Interviewer: A tryptophan sits in a loop of our target, a DUF4242 domain-containing protein from Rhodobacterales. We approach it with a nanobody, numbering each chain sequentially.

The target: MKYAVYTKWVWPNGVPSAEEMQARHRAVKSKTKAENILWWQIDENTHQSLIVYPSEDAAIEEMAQRDAMRKETIDETGHKMVEETKGPFLSIMADV

The starting nanobody: EVQLVESGGGLVQAGGSLRLSCVASGITSIFFRNAWYRQPPGNERDWVATIGRKGTNYADSVKGRFTVSRDNAKNTLYLQMNSLEPEDTATYYCWDDVGMIWGQGTLVTVSS

This is the structural model for those sequences.
């Protein structure tokens, strides 16, 4: 069962440009266990994320790796996750 | 895949200067936000300096002595270190925030 992870992020200094967000996608594309990662902007300081994992186990493993990495660096941008929800997908239109 | 390679470390007398370089290579080798960290022998990695679109920021212990800069034409990040002190002895690491990767490090030894 594919697994969804939704997050919401606040950037005190403003959401990065689309060019930078695309560079971030290119950087993670070869490393991630996710099948897709979608980022969209809500306002100047807020973006949301949906990640599609092939399984809950893949999501748990990758989220643990990301949390460990964040503890190793000082977040000088000040961006913070303010919401996280997750669960199995009921349906993905591309799969039907 | 982005790779970072630091260079320019070595042995220097207190009061001396060094310039460290960090060269980026790979598919996405444009710097957006980058940092220097250092790891003193037997200690944790400490933040040193950050360079991004809104400018630079420095740890209090290095302000006025260290300068971070970059040359996008060469895909190179620099750390100019002046007035070096024995307490600056550490392995220096380049960090790329976009790629979430570290370089391999370059050792700086400051003798008294």
């Amino acid at each position: 069962m594919k697994y969804a992870v939704y997050t919401k992020w606040v950037w005190p200094n403003g959401v990065p440009s689309a060019e930078e967000m695309q560079a971030r996608h290119r950087a993670v594309k070869s490393k991630t266990k996710a099948e897709n990662i979608l980022w969209w902007q809500i306002d100047e300081n807020t973006h949301q994320s949906l990640i599609v994992y092939p399984s809950e186990d893949a999501a748990i493993e990758e989220m643990a790796q990301r949390d460990a990495m964040r503890k190793e660096t000082i977040d000088e941008t000040g961006h913070k996750m303010v919401e996280e929800t997750k669960g199995p997908f009921l349906s993905i239109m591309a799969d039907v | 895949e982005v790779q970072l390679v630091e260079s320019g470390g070595g042995l220097v007398q207190a009061g001396g200067s060094l310039r460290l370089s960090c060269v980026a290579s790979g598919i996405t080798s444009i710097f957006f936000r980058n940092a220097w960290y250092r790891q003193p022998p037997g200690n944790e990695r400490d933040w040193v300096a950050t360079i991004g679109r809104k400018g630079t920021n420095y740890a209090d212990s290095v302000k006025g002595r260290f300068t971070v800069s970059r040359d996008n034409a060469k895909n190179t990040l620099y750390l100019q270190m002046n007035s070096l002190e024995p307490e600056d002895t550490a392995t220096y690491y380049c960090w790329d925030d976009v790629g979430m990767i570290w370089g391999q490090g370059t050792l700086v030894t400051v003798s008294s």

Designer: Every structure and outcome here is computed, inferred from a model of the interface rather than measured. The starting nanobody has no reliable placement on the target.

Interviewer: Say we put T28S and F32V into CDR1 and N57S into CDR2, where no contacts can yet be assigned. Predicted gain, loss, or no real change in binding?

Designer: A loss. This candidate also fails to settle, so contacts offer no explanation. We keep the starting design.

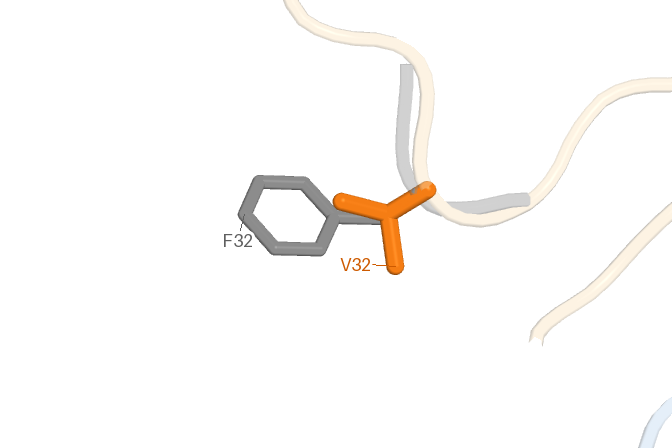
F32V, with the old binder laid onto the new pose and no target residue near enough to draw; close-ups show old side chains gray, new ones orange and target residues blue. Throughout, dashed lines are the polar contacts of just the one model drawn; some don't hold up in repeat predictions, and the text doesn't count them.

Interviewer: D97 in CDR3 has no defined partner either. Is D97W predicted to bind less or more avidly?

Designer: More avidly, and it becomes the best design so far. A pose emerges, with W97 against the target's W11, P16 and R24 and its backbone hydrogen-bonded to R24. The broad indole probably provides an anchor that a small, charged aspartate cannot.

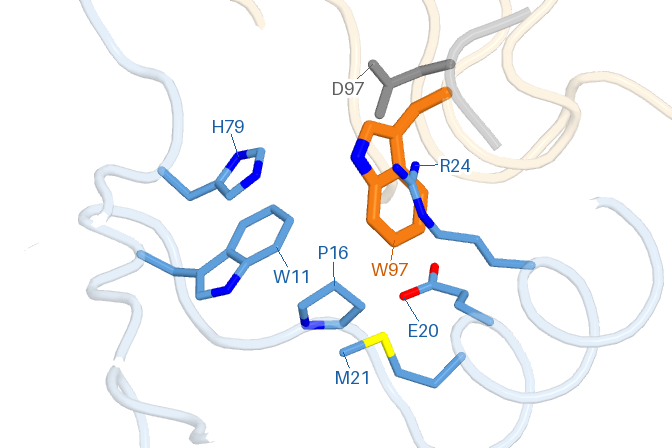
D97W with target residues W11, P16, E20, M21 and R24.

Interviewer: Now the binder's F32 rests on the target's E20, while R33 and R53 form salt bridges with its D75 and E20, respectively. What do F32L, R33G and R53G do to predicted affinity?

Designer: They lower it sharply, and the pose dissolves. Removing positive charges that face acidic residues may be responsible, though the replacements cannot be judged separately.

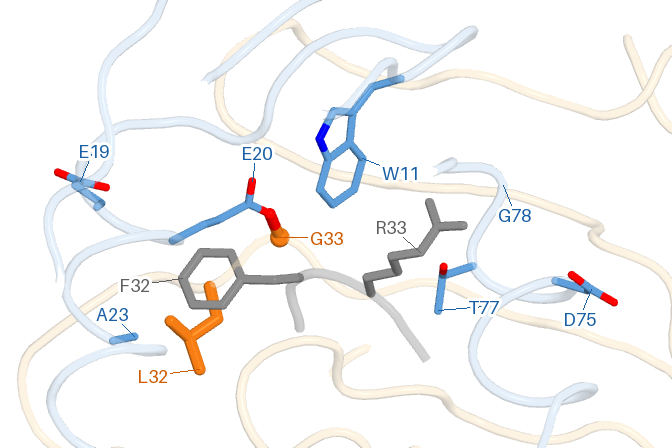
F32L and R33G with target residues including W11, E20 and D75.

Interviewer: Take R33K, A59I and W97F. R33 pairs with the target's D75, A59 has no lasting contact, and W97 lies on its W11, P16 and R24. Modelled gain or loss?

Designer: A large loss, with no dependable pose. Lysine keeps the charge and phenylalanine stays aromatic, so the exact shapes may matter.

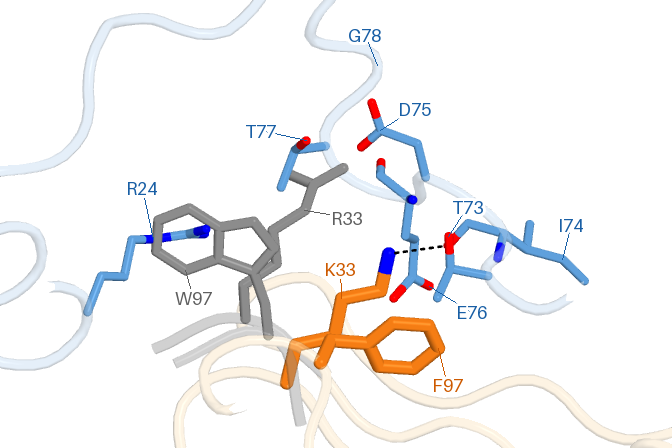
W97F and R33K with target residues including R24, D75 and E76.

Interviewer: With F32I alone, replacing the ring that rests on the target's E20, do you expect weaker or stronger binding?

Designer: Weaker. I32 still meets E20, and the binder's R33 gains a salt bridge to it, so the contacts don't explain the decline.

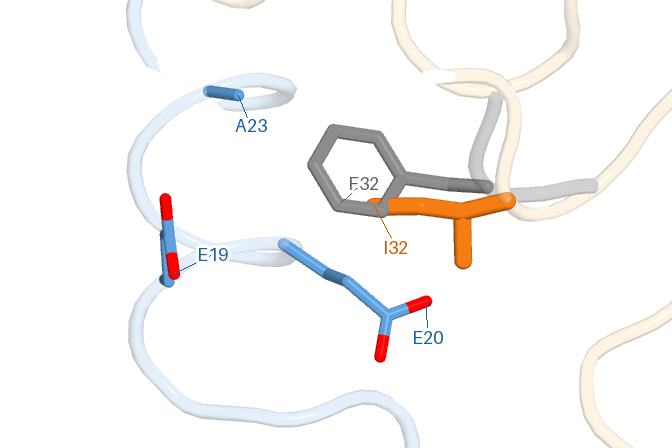
F32I with target residues E19, E20 and A23.

Interviewer: Next come F32H, R33L and N57S. The old residues touch the target's E20, D75 and T77, respectively, the last through a hydrogen bond. What happens to computed affinity?

Designer: It falls. H32 hydrogen-bonds to E20, L33 meets the target's W11, and the binder's W97 and M100 reach M21 and A27. But S57 lets go of T77, and the salt bridges from positions 33 and 53 vanish, apparently outweighing the additions.

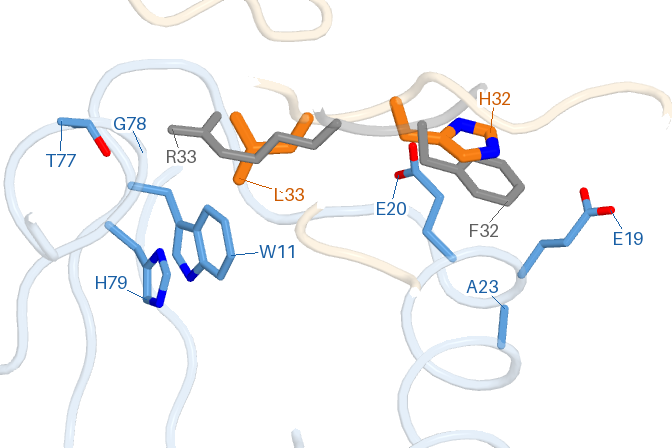
F32H and R33L with target residues including W11, E20 and T77.

Interviewer: Suppose we make R33E, N57F and G99F. R33 pairs with the target's D75, N57 bonds to T77, and G99 grazes A27 and K31. Predicted gain or loss?

Designer: A loss, and the placement becomes uncertain. Glutamate facing D75 could be repelled, while the added rings might crowd the interface.

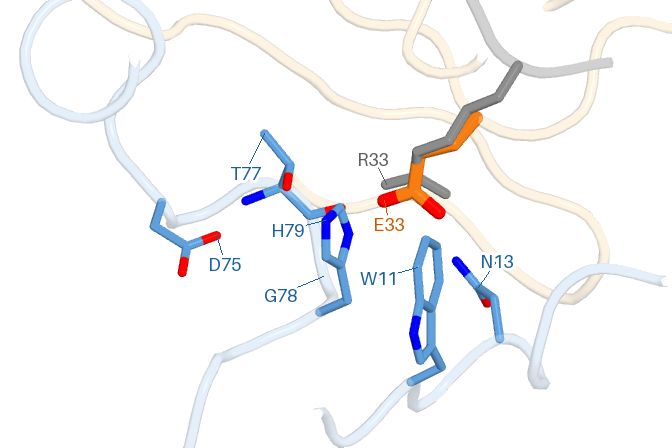
R33E with target residues including W11, D75 and T77.

Interviewer: The binder's F32 and R53 engage the target's E20, and V98 lies on its A23 and R24. Should F32H, R53Y and V98T bind less or more avidly in the model?

Designer: Less avidly. H32 stays on E20, T98 and R33 gain polar bonds to it, and T50 meets the target's E76. However, Y53 only brushes E20 and W97 leaves P16, so a loosened anchor may be the cost.

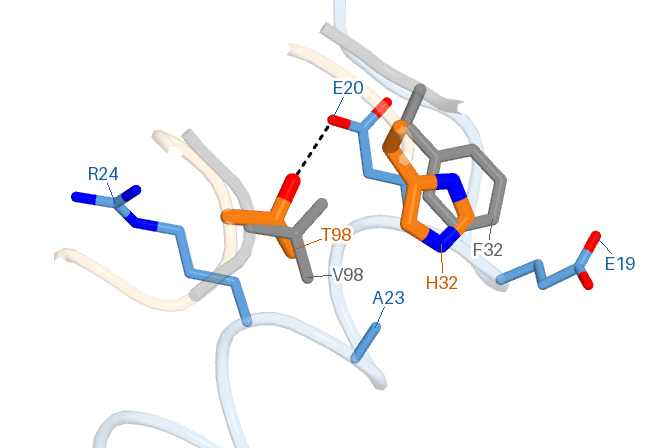
V98T and F32H with target residues E19, E20, A23 and R24.

Interviewer: Tell me what R53L, W95I and W97Y do to predicted affinity. R53 pairs with the target's E20, W95 covers T73, and W97 lies against W11, P16 and R24.

Designer: They lower it greatly, leaving no settled pose. Shrinking both tryptophans plausibly removes too much packing surface, although a salt bridge goes too.

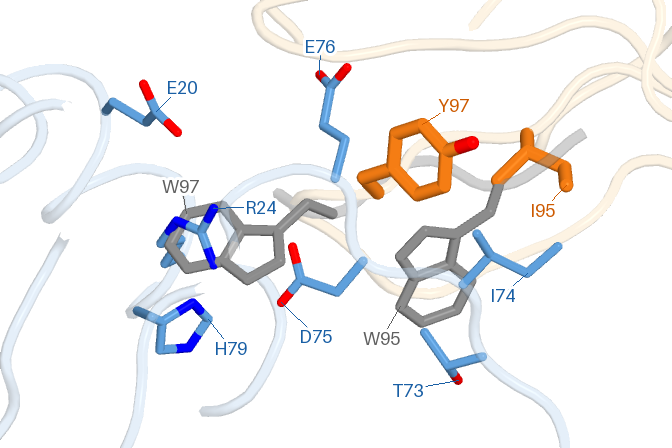
W97Y and W95I with target residues including E20, R24 and T73.

Interviewer: Consider R53K, Y58V and A59Q in CDR2, where only R53 has a steady partner, the target's E20. Computed gain or loss?

Designer: A loss. V58 and Q59 remain unengaged, and K53 merely skims the target's S17, E19 and E20, while R33 bridges to E20. Positive charge alone seems insufficient at 53.

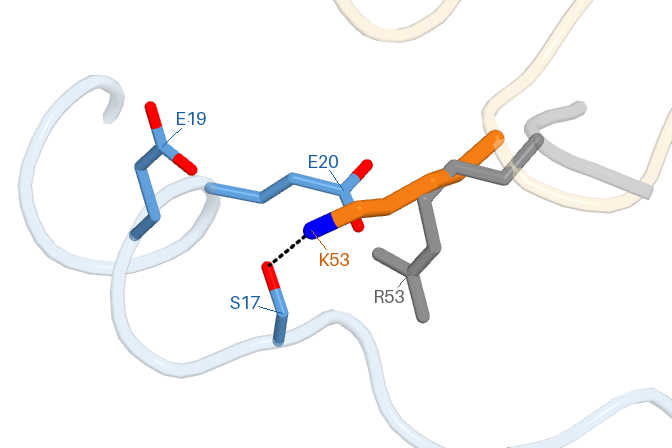
R53K with target residues S17, E19 and E20.

Interviewer: N57 packs against the target's T77 and hydrogen-bonds to it. Is N57L expected to bind less or more avidly?

Designer: Less avidly. Leucine leaves T77 and hardly reaches the target's N13, though R33 again gains the E20 bridge. This lone replacement suggests that asparagine's polar amide suits these loops.

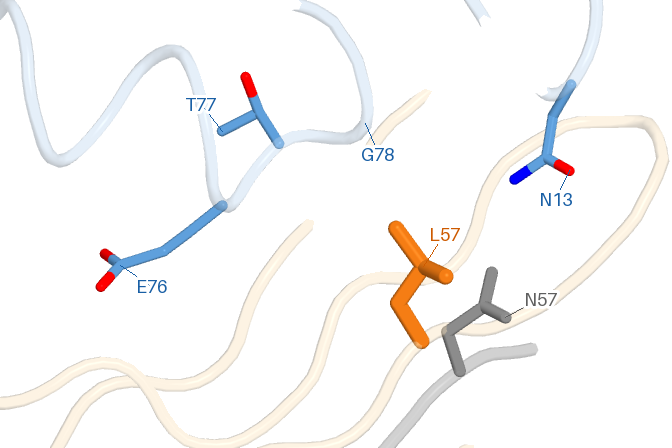
N57L with target residues N13, E76, T77 and G78.

Interviewer: How do F32V, A59K and V98I affect modelled affinity? F32 meets the target's E20, A59 has no steady partner, and V98 meets A23 and R24.

Designer: They lower it. Those contacts persist, K59 stays free, and the binder's K54 and W97 add packing on the target's N13 and M21. Nothing there accounts for the drop.

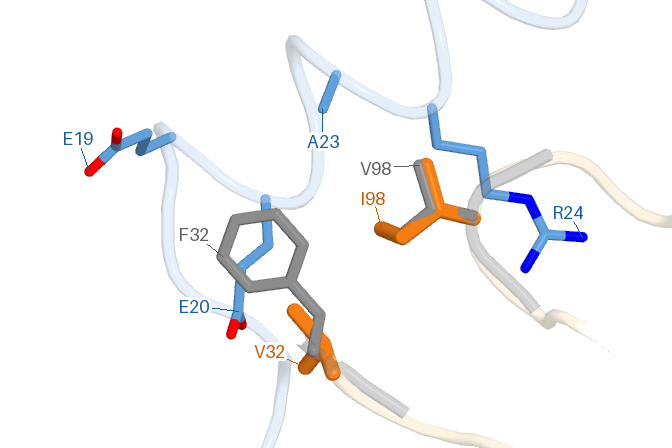
V98I and F32V with target residues E19, E20, A23 and R24.

Interviewer: Say we introduce T50L, R53Y and G99S. T50 hydrogen-bonds to the target's D75, R53 pairs with E20, and G99 brushes A27 and K31. Predicted gain or loss?

Designer: A loss, without a trustworthy pose. Giving up polar links to both acidic residues is a possible cause.

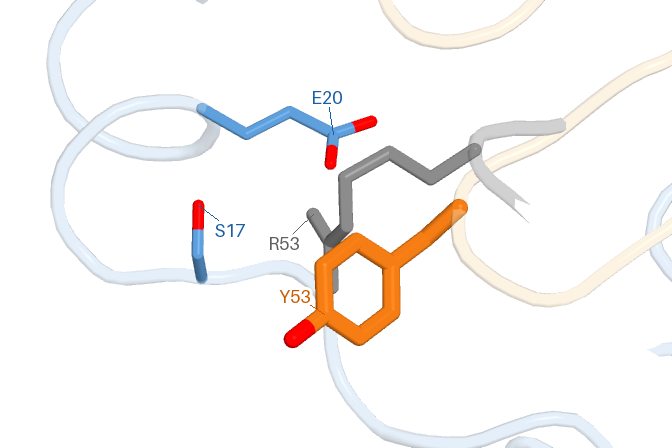
R53Y with target residues S17 and E20.

Interviewer: With F32 on the target's E20, A59 unengaged, and V98 on its A23 and R24, is F32D, A59P and V98Y a less or more avid combination by prediction?

Designer: Far less avid, with no clear docking. Aspartate might repel E20, tyrosine might crowd the helix, or proline might strain the binder's backbone.

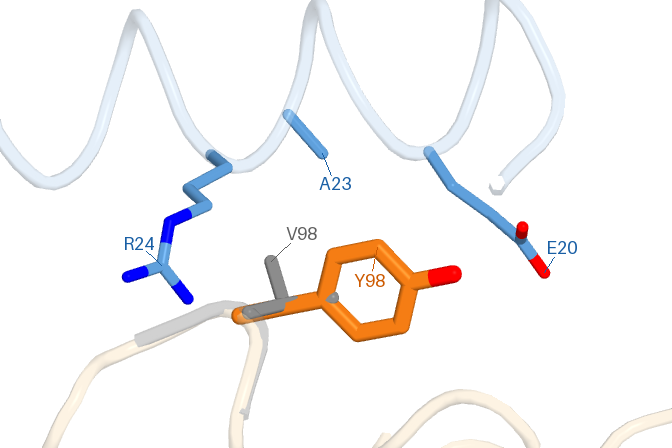
V98Y, laid onto the earlier design's pose, with target residues E20, A23 and R24.

Interviewer: What do F32L, W95G and V98G do to expected affinity? The old side chains cover the target's E20, T73, and A23 with R24, respectively.

Designer: They lower it steeply, and the pose is lost. Glycines strip away packing and probably make CDR3 floppier around W97.

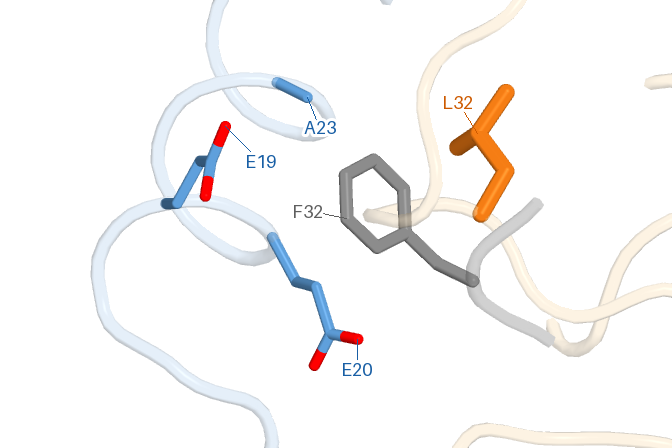
F32L, laid onto the earlier design's pose, with target residues E19, E20 and A23.

Interviewer: Take F32I, R53T and K54R. F32 packs on the target's E20, R53 pairs with it, and K54 has no lasting contact. Modelled gain or loss?

Designer: A large gain, making this the best design so far. The pose shifts. T53 hydrogen-bonds to the target's S17, packs on E19 and E20, and bonds to E20 through its backbone. R54 rests on S17 and bonds to the V15 backbone. I32 stays on E20, while R33 pairs with E20 and packs on P16. W97 gives up its backbone bond to R24, and M100 leaves the target's V28.

Compact threonine may let CDR2 sit closer to the start of the helix. F32I alone was unfavorable, which points to the CDR2 replacements or the combination.

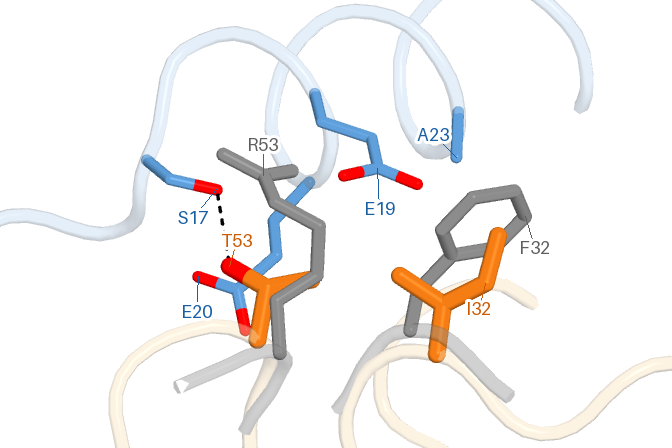
R53T and F32I, with the old binder laid onto the new pose, beside target residues S17, E19, E20 and A23.

Interviewer: T53 now holds the target's S17, E19 and E20, R54 holds V15 and S17, and N57 touches N13. With T53E, R54K and N57K, is predicted binding less or more avid?

Designer: Less avid. E53 keeps the contacts but brings negative charge close to E19, a likely penalty, and K54 scarcely reaches S17. New hydrogen bonds from K57 and W97 to the target's backbone at N13 and E20 don't compensate.

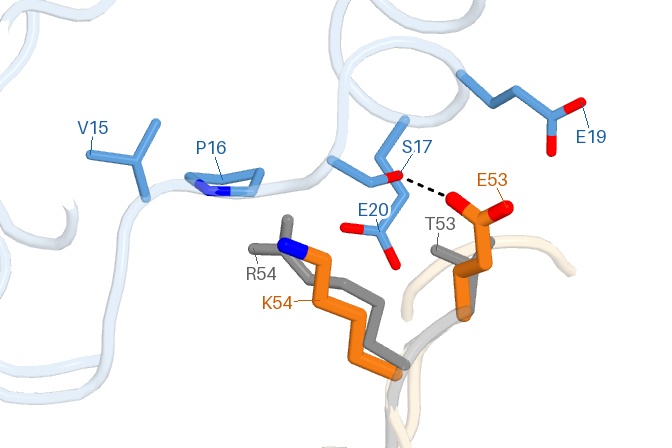
T53E and R54K with target residues V15, P16, S17, E19 and E20.

Interviewer: Tell me what R54K, G99N and M100Q do to computed affinity. R54 holds the target's V15 and S17, G99 grazes R24, and M100 packs on R24 and M69.

Designer: They raise it, and we keep them. K54 preserves arginine's contacts, N99 lightly touches R24 and A27, and Q100 retains R24 but leaves M69. Polar amides may suit this edge, but the contacts don't clearly explain the gain.

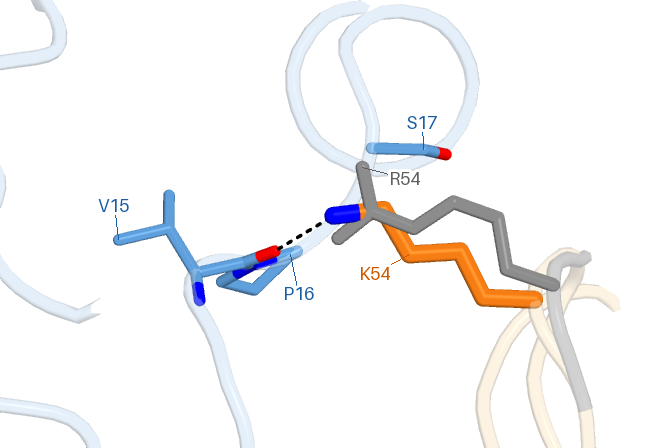
R54K with target residues V15, P16 and S17.

Interviewer: Which design comes out best overall?

Designer: That one, carrying F32I, R53T, D97W, G99N and M100Q, with lysine restored at 54. It has a confident modelled interface and is predicted to bind far better than the start.

Its sequence: EVQLVESGGGLVQAGGSLRLSCVASGITSIFIRNAWYRQPPGNERDWVATIGTKGTNYADSVKGRFTVSRDNAKNTLYLQMNSLEPEDTATYYCWDWVNQIWGQGTLVTVSS

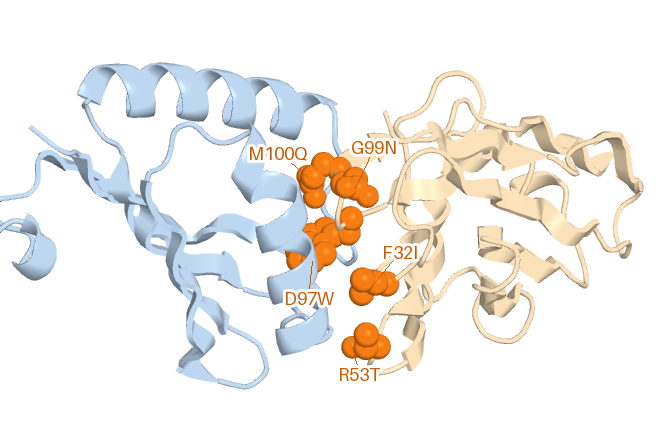
The final complex, with the target pale blue, the binder pale orange, and side chains that differ from the start as orange spheres.

Interviewer: So what does this target want from a binder?

Designer: The predictions favor tryptophan at binder position 97, spread across the target's W11, P16, E20, M21 and R24, with compact V98 beside A23. They favor arginine at 33, pairing with the target's E20 and E76, alongside nonpolar I32. In CDR2, they favor small, polar T53 at the target's S17, lysine or arginine at 54 reaching the V15 backbone, and asparagine at 57. The binder's Y37, W47, T50, W95 and W102 cover the target's loop from T73 to T77.

They disfavor leucine at 57 and, less certainly because those replacements came in groups, smaller residues in place of W95 or W97, glycine or tyrosine at 98, and acidic side chains at 32, 33 or 53, which face an already acidic surface.